# Minibinder substitutions against a Methylococcaceae PBP domain-containing protein

The target is a PBP domain-containing protein from Methylococcaceae.

Target sequence: MVVMLPCPGTAGADTTVVPYSLSKQSNQFSREDLREIFFGRRTRWPDGTTLRVYVLPDQHPVHVRFAKEVLGVYPYQLRSAWDRMIYSGTGTAPIVIDTVEQMQTVIKQTPGAIGYIEQ

Starting binder: SEEEDEEFAEELFFKFLNGELTEDEVVEIYKEAVGKDLEKALRYFLLLDELNEAVIDFPLSDEEHERAEKFHSLLKKAFEEALEELEEEEQ

A model of the two together, with the target as the first chain:
Amino acid sequence: MVVMLPCPGTAGADTTVVPYSLSKQSNQFSREDLREIFFGRRTRWPDGTTLRVYVLPDQHPVHVRFAKEVLGVYPYQLRSAWDRMIYSGTGTAPIVIDTVEQMQTVIKQTPGAIGYIEQ
Amino acid sequence: SEEEDEEFAEELFFKFLNGELTEDEVVEIYKEAVGKDLEKALRYFLLLDELNEAVIDFPLSDEEHERAEKFHSLLKKAFEEALEELEEEEQ
């Protein structure tokens, strides 16, 4: 009898969700840096230029993976923080982009943009 | 007082997370607490939403996360209903 270890969920192991930007400054961001950026608490790159944060819709599988795997949070926690910023008039909520393809396009066309992709 | 408001928000949030309150009870308790005071309605909404961020690193169960997500939806609904009641009375 051969004892077979179950394969881990290979779809997740075959791809990775990562921050995506044309700026090399993002290569040094820790989880806490990314949390500050995507929660909307940080509005500038280290060089002082404006951060422009883009996200996919709350239920989008890539968004769910980015929140849980990269930021270590649940999507509702991001949404709650953004709603709080909107209703209180403090901070800047990210801009919602509908698809990964549109995300890649807007990041390439917009100075200071950051989002994420599945690669 | 601010202390009383914070205690109210924490109690409402955690009682819902642990199943002590139903969805309808959360909405009714919120509405009764804010009455016709728009500033209070907004302040309570903001305090309750801060709790979702405050517990990011707490070891919540999967069920508690599902309820926290639902709580956010209920809170928005209750806040919007409070605003509508004020608009109806101004007519």

All structures and effects described here are computed predictions, not measurements.

## Step 1: leucine 42 to valine, glutamate 69 to glutamine

With binder leucine 42 changed to valine and glutamate 69 to glutamine, predicted recognition of the target is far poorer than in the baseline, the best design so far. In that design, Leu42 on helix 3 rests against target Tyr87, and Glu69 on helix 4 against target Tyr76. The variant cannot be placed reliably, so its contacts offer no explanation. The starting design remains the baseline.

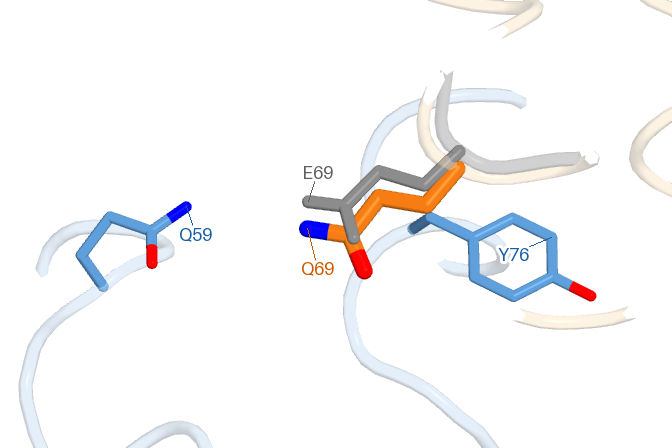
Glutamate 69 to glutamine is shown with target Gln59 and Tyr76, the old side chain in gray, the new one in orange and target residues in blue. Throughout, dashed lines are the polar contacts of just the one model drawn; only those that persist from model to model count as bonds in the text.

## Step 2: aspartate 57 to tryptophan

Relative to the baseline, aspartate 57 to tryptophan greatly weakens the predicted association. This loop aspartate forms a salt bridge with target Arg35, whereas the neutral, bulky tryptophan finds no lasting contact. Binder Ile56 gains contact with target Gln77, but binder Asn52 lets go of target Ser80. Losing the charge pair probably contributes, and the substitution is dropped.

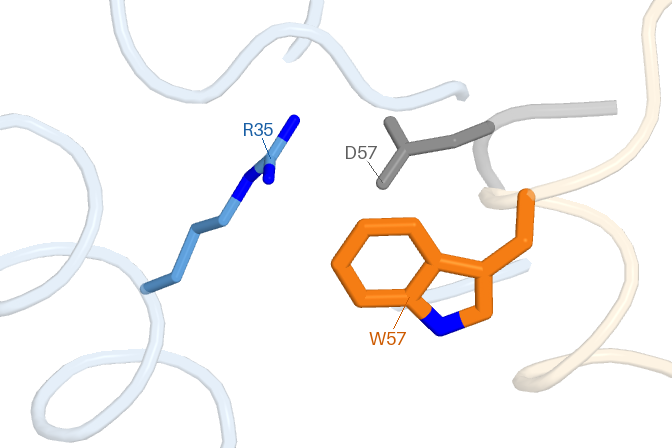
Aspartate 57 to tryptophan is shown with target Arg35.

## Step 3: serine 73 to lysine

The serine 73 to lysine form of the binder is predicted to grip the target more tightly. Neither side chain at this helix 4 position touches the target consistently, so the contacts leave the gain unexplained. Lysine favors helices more than serine does and may act through the binder's own fold. Lys73 joins the baseline.

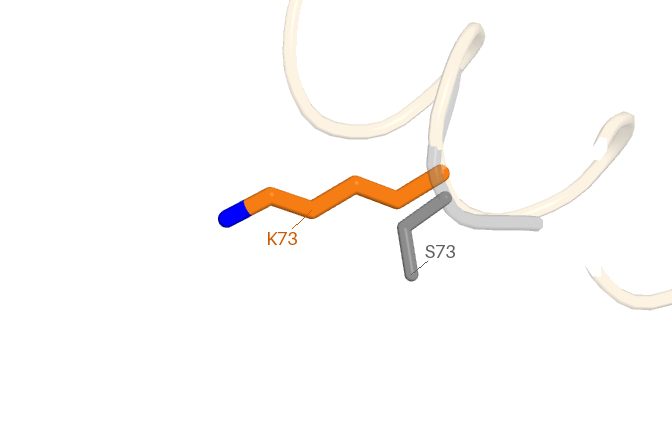
Serine 73 to lysine is shown, with no target residue close enough to draw.

## Step 4: valine 55 to serine, histidine 72 to glutamine

With valine 55 changed to serine and histidine 72 to glutamine, modelled engagement of the target wanes sharply. On helix 3, Val55 only grazes target Gln77, while serine hydrogen-bonds to it and to target Tyr76. On helix 4, glutamine keeps the histidine's hydrogen bond to target Asp83 but loses its packing against target Ser80 and Asp83. Binder Asn52 also loses its hold on Tyr76 and Gln77, and binder Asp57 its salt bridge. Neither substitution is kept.

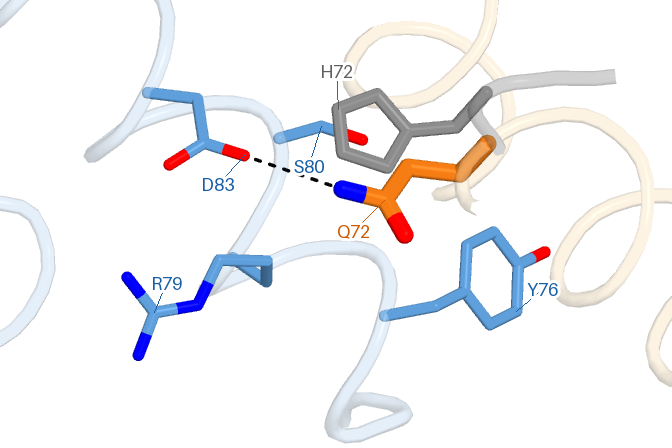
Histidine 72 to glutamine is shown with target Tyr76, Arg79, Ser80 and Asp83.

## Step 5: valine 55 to serine

In this model, valine 55 to serine alone appears to leave the binder worse at binding the target. Serine makes the same two hydrogen bonds, but the backbone bond from binder Asn52 to target Gln77 and the salt bridge from binder Asp57 to target Arg35 again disappear. The new bonds seem to cost more than they supply. The decline is milder than in step 4, suggesting that Gln72 adds a penalty there. Val55 stays.

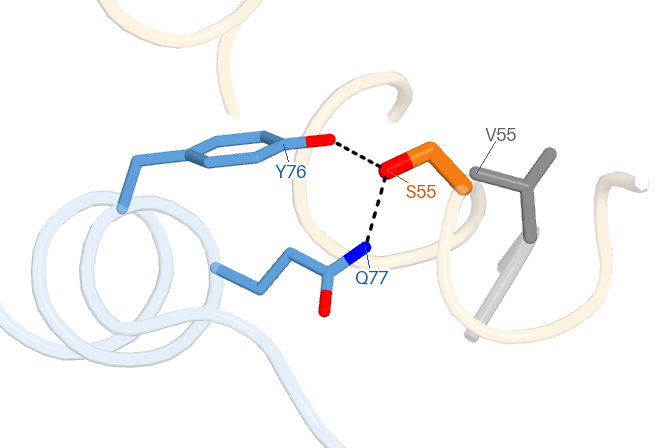
Valine 55 to serine is shown with target Tyr76 and Gln77.

## Step 6: aspartate 62 to methionine

For the aspartate 62 to methionine variant, the predicted strength of binding shrinks greatly. Asp62, early in helix 4, only brushes target Tyr74, and methionine makes no stable contact. The binder shifts, and its His72 stops packing against target Asp83. So faint an original contact hardly explains the loss, though aspartate may help stabilize the start of the helix. The baseline stands.

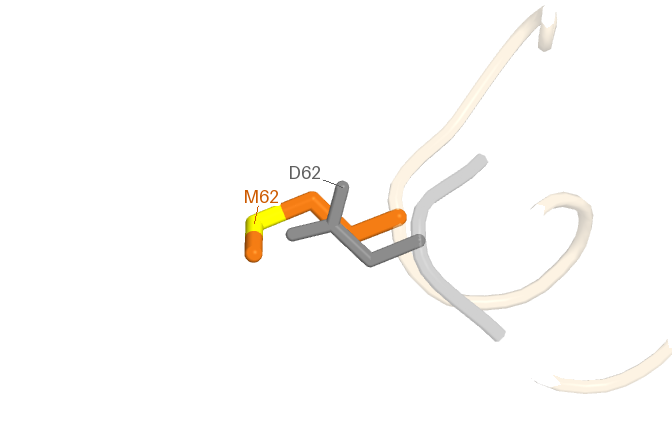
Aspartate 62 to methionine is shown with the old binder laid onto the new pose and no target residue near enough to draw.

## Step 7: histidine 65 to arginine, glutamate 69 to leucine

In the variant with histidine 65 to arginine and glutamate 69 to leucine, computed recognition is poorer than in the baseline. Both original helix 4 residues lie against target Tyr76, and His65 also hydrogen-bonds to it and touches target Tyr74. The binder now sits differently, with neither replacement holding the target. The compact histidine ring may suit these tyrosines better than a long arginine, but the two effects cannot be separated. Both are discarded.

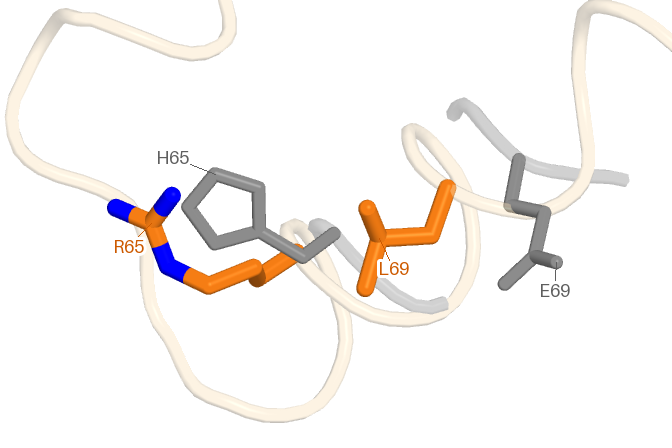
Histidine 65 to arginine and glutamate 69 to leucine are shown with the old binder laid onto the new pose and no target residue in range.

## Step 8: isoleucine 56 to asparagine, glutamate 69 to phenylalanine

Relative to the baseline, isoleucine 56 to asparagine with glutamate 69 to phenylalanine severely weakens the modelled association. Ile56 reaches from the loop to target Phe39 and Val73, a hydrophobic patch that should suit polar asparagine poorly. Phenylalanine meanwhile replaces the glutamate beside target Tyr76. No dependable pose emerges, and either substitution could be responsible. Neither is retained.

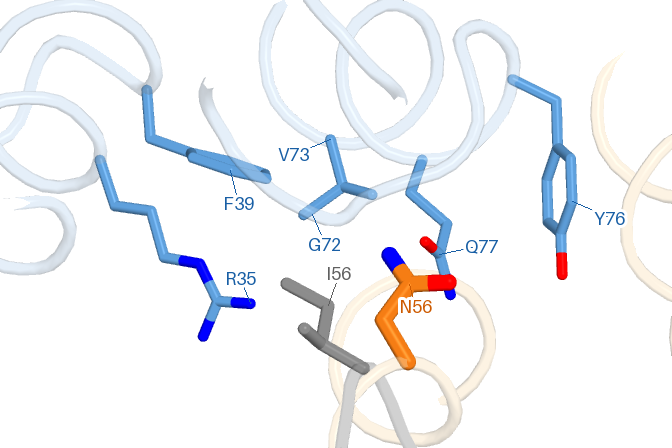
Isoleucine 56 to asparagine is shown on the earlier design's pose, with target residues including Phe39 and Val73.

## Step 9: leucine 46 to glycine, asparagine 52 to leucine

The form with leucine 46 to glycine and asparagine 52 to leucine is expected to grip the target far less tightly. Both positions lie on helix 3. Leu46 covers target Arg84 and Ser88, whereas glycine scarcely reaches Arg84 and tends to loosen helices. Leu52 keeps the asparagine's contacts except its hydrogen bond to target Ser80. A new salt bridge from binder Glu50 to Arg84 does not compensate. Glycine is a plausible cause but is not tested alone, and the pair is dropped.

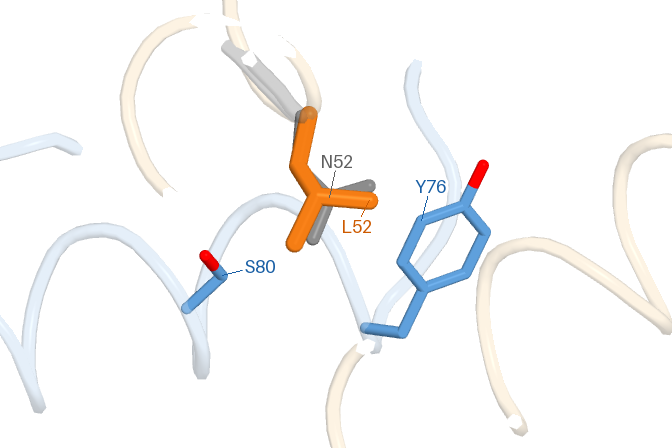
Asparagine 52 to leucine is shown with target Tyr76 and Ser80.

## Step 10: glutamate 69 to isoleucine, phenylalanine 79 to asparagine

With glutamate 69 changed to isoleucine and phenylalanine 79 to asparagine, predicted engagement falls steeply. In the baseline these helix 4 residues meet target Tyr76 and Tyr87, respectively. Asparagine offers little of phenylalanine's nonpolar surface, but the variant's placement is too uncertain to trace the loss. Every replacement of Glu69 so far accompanies another substitution, so its own importance is unresolved. The baseline is unchanged.

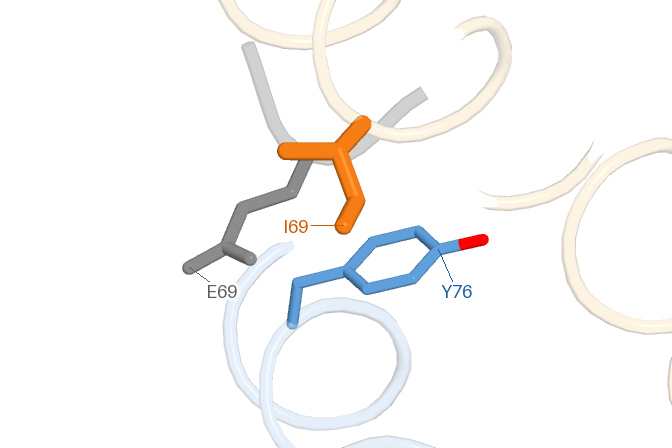
Glutamate 69 to isoleucine is shown with target Tyr76.

## Step 11: leucine 42 to alanine, phenylalanine 45 to tyrosine

In this model, leucine 42 to alanine with phenylalanine 45 to tyrosine appears to leave the binder much worse at binding. Both original helix 3 residues press against target Tyr87. The short alanine only skims that ring, and the new tyrosine has no persistent contact. Binder Glu80 loses its hydrogen bond to Tyr87, and binder Leu46 leaves target Ser88. This end of the interface seems to need close nonpolar packing, and neither substitution is kept.

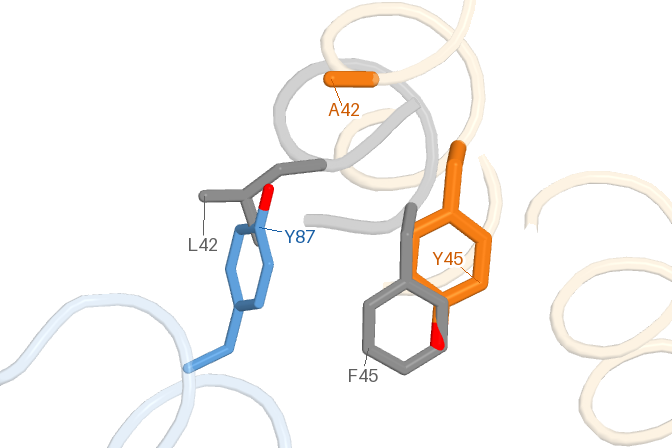
Leucine 42 to alanine and phenylalanine 45 to tyrosine are shown with target Tyr87.

## Step 12: tyrosine 44 to tryptophan, asparagine 52 to glutamate

For the variant with tyrosine 44 to tryptophan and asparagine 52 to glutamate, the predicted strength of binding grows. Position 44 on helix 3 has no regular target contact before or after. Glu52 retains the backbone hydrogen bond to target Gln77 and the packing on target Ser80, while giving up the Ser80 hydrogen bond and contact with target Tyr76. These contacts do not explain the gain. Glutamate may stabilize the helix or suit the arginine-rich target surface, and tryptophan may support the fold, but neither is tested alone. Both join Lys73 in the baseline.

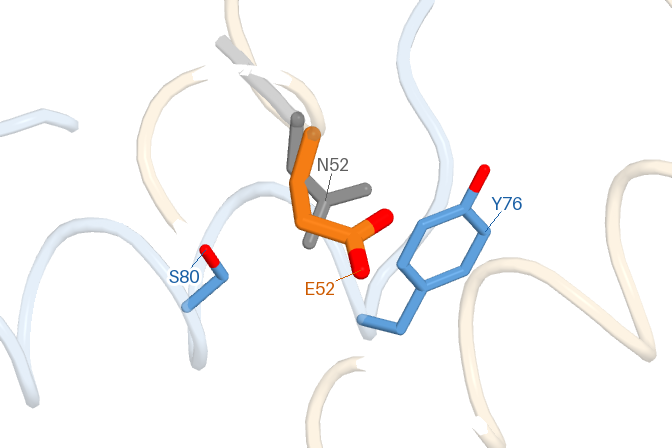
Asparagine 52 to glutamate is shown with target Tyr76 and Ser80.

## Step 13: valine 55 to serine

In the valine 55 to serine variant of the updated baseline, predicted recognition is far poorer. Serine now hydrogen-bonds only to target Gln77, and binder residue 52 again loses its backbone bond to that residue. Binder Phe45 also loses its packing on target Arg84, and binder Asp49 its salt bridge there. As in step 5, the added polar contact seems to displace more useful ones. Val55 stays.

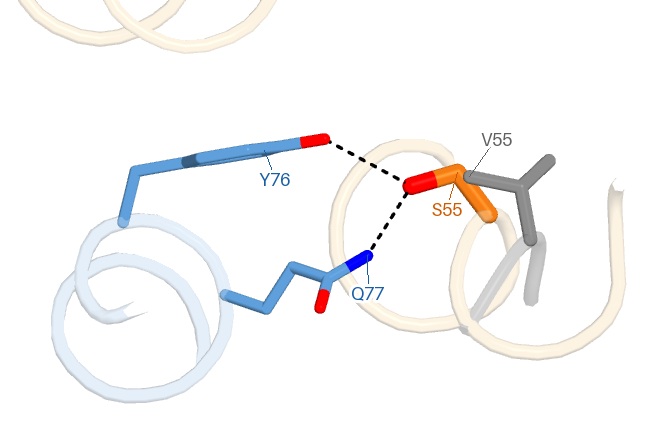
Valine 55 to serine is shown with target Tyr76 and Gln77.

## Step 14: isoleucine 56 to leucine

Relative to the baseline, isoleucine 56 to leucine greatly weakens the computed association. Leucine still meets target Val73 but trades target Phe39 for Gln77, and the same Arg84 contacts are lost as in step 13. Since the two side chains are isomers, shape appears to matter here as well as hydrophobicity. Ile56 is retained.

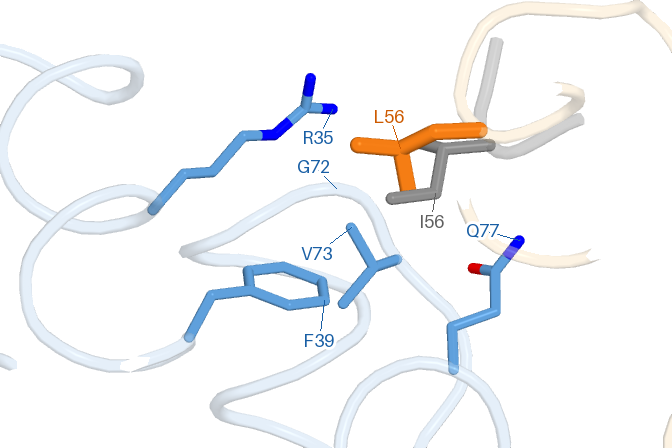
Isoleucine 56 to leucine is shown with target residues including Phe39, Val73 and Gln77.

## Step 15: glycine 35 to alanine

The glycine 35 to alanine form is predicted to grip the target much less tightly. Neither residue at this loop position holds the target, yet binder Leu42 leaves target Tyr87 and binder Phe45 leaves target Arg84. Glycine allows backbone angles that alanine disfavors, so the effect may come from an altered turn that moves helix 3. Gly35 stays.

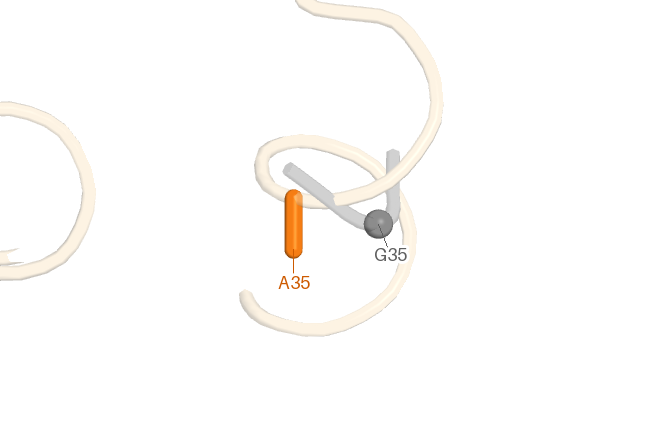
Glycine 35 to alanine is shown with the old binder laid onto the new pose and no target residue close enough to draw.

## Step 16: phenylalanine 45 to leucine

With phenylalanine 45 changed to leucine, modelled engagement drops sharply. The phenylalanine ring spans target Arg84 and Tyr87, whereas leucine reaches only Tyr87. Binder Asp49 loses its salt bridge and backbone hydrogen bond to Arg84, and binder Phe79 comes off Tyr87. The broad ring probably helps seat both target side chains, and it is kept.

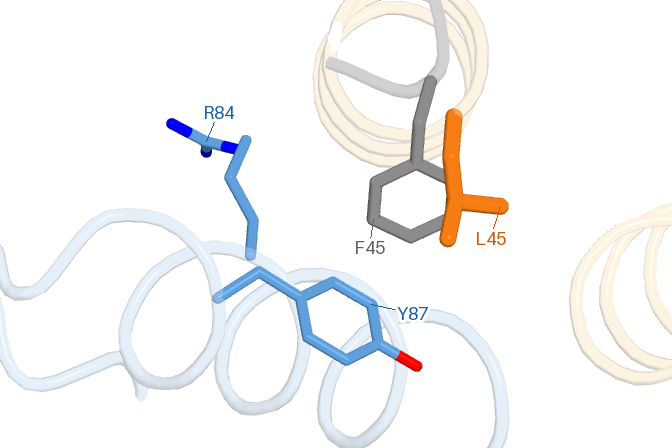
Phenylalanine 45 to leucine is shown with target Arg84 and Tyr87.

## Step 17: alanine 68 to glycine, histidine 72 to glutamine

In this model, alanine 68 to glycine with histidine 72 to glutamine appears to leave the binder far worse at binding. Glycine removes the helix 4 methyl group that rests on target Tyr76. Glutamine again keeps the hydrogen bond to target Asp83 without the histidine's packing. Binder Asp49 also ends up near Asp83, where like charges may repel. Both substitutions are dropped.

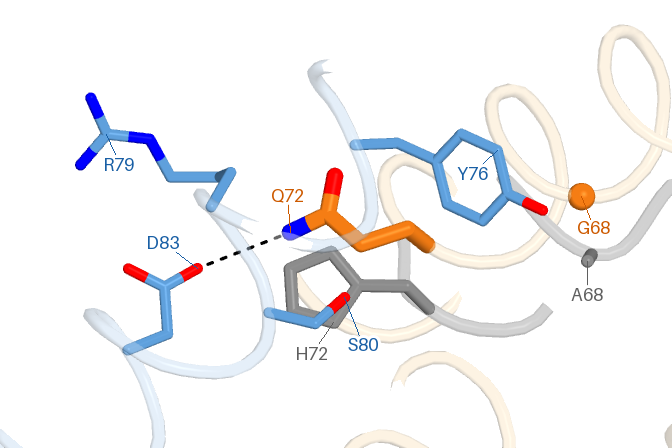
Histidine 72 to glutamine and alanine 68 to glycine are shown with target Tyr76, Arg79, Ser80 and Asp83.

## Step 18: leucine 51 to isoleucine, alanine 68 to glycine

For the variant with leucine 51 to isoleucine and alanine 68 to glycine, the predicted strength of binding shrinks greatly. Position 51 on helix 3 makes no sustained target contact either way, while Gly68 again nearly loses target Tyr76. Binder Phe45 leaves target Arg84, and binder Glu52 loses its backbone bond to target Gln77. Sharing this outcome with step 17 casts suspicion on the glycine, though it is never tested alone. The baseline stands.

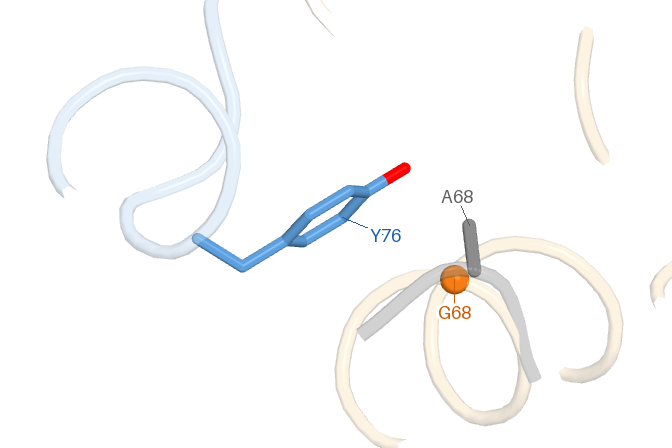
Alanine 68 to glycine is shown with target Tyr76.

## The final design

The best design is the one from step 12, carrying tyrosine 44 to tryptophan, asparagine 52 to glutamate and serine 73 to lysine. It is predicted to bind far better than the starting design, with a confidently modelled interface.

Final binder: SEEEDEEFAEELFFKFLNGELTEDEVVEIYKEAVGKDLEKALRWFLLLDELEEAVIDFPLSDEEHERAEKFHKLLKKAFEEALEELEEEEQ

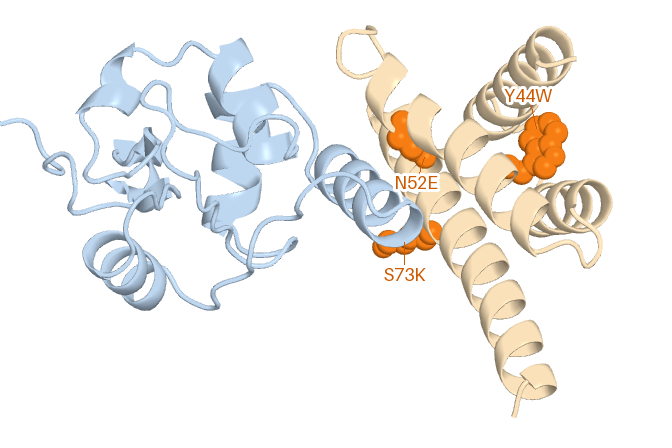
The whole final complex is shown with the target in pale blue, the binder in pale orange and the side chains that differ from the start as orange spheres.

## What the target wants from a binder

The predictions favor large nonpolar side chains around target Tyr87, supplied by binder Leu42, Phe45, Phe79 and Leu83, with a hydrogen bond from binder Glu80. Phenylalanine at 45 is preferred to leucine, probably because it also joins binder Leu46 against target Arg84. At target Phe39 and Val73, the preferred shape is isoleucine at binder position 56.

Acidic side chains suit the target's arginines: binder Asp49 pairs with Arg84, Glu53 with Arg41 and Arg84, and Asp57 with Arg35. Target Asp83 takes a salt bridge from binder Lys76 and both packing and a hydrogen bond from binder His72. Target Tyr76 rests against binder His65, Ala68 and Glu69, though none of these is tested singly. Binder Glu52 meets target Gln77 and Ser80.

The predictions disfavor serine at binder position 55, tryptophan at 57, methionine at 62 and alanine in place of the loop glycine at 35. Paired substitutions also argue against shrinking the side chains around target Tyr87 or putting glycine in the contact helices. Extra hydrogen bonds do not ensure better predicted binding, and both gains involve positions with no steady target contact, so the residues behind the interface deserve attention too.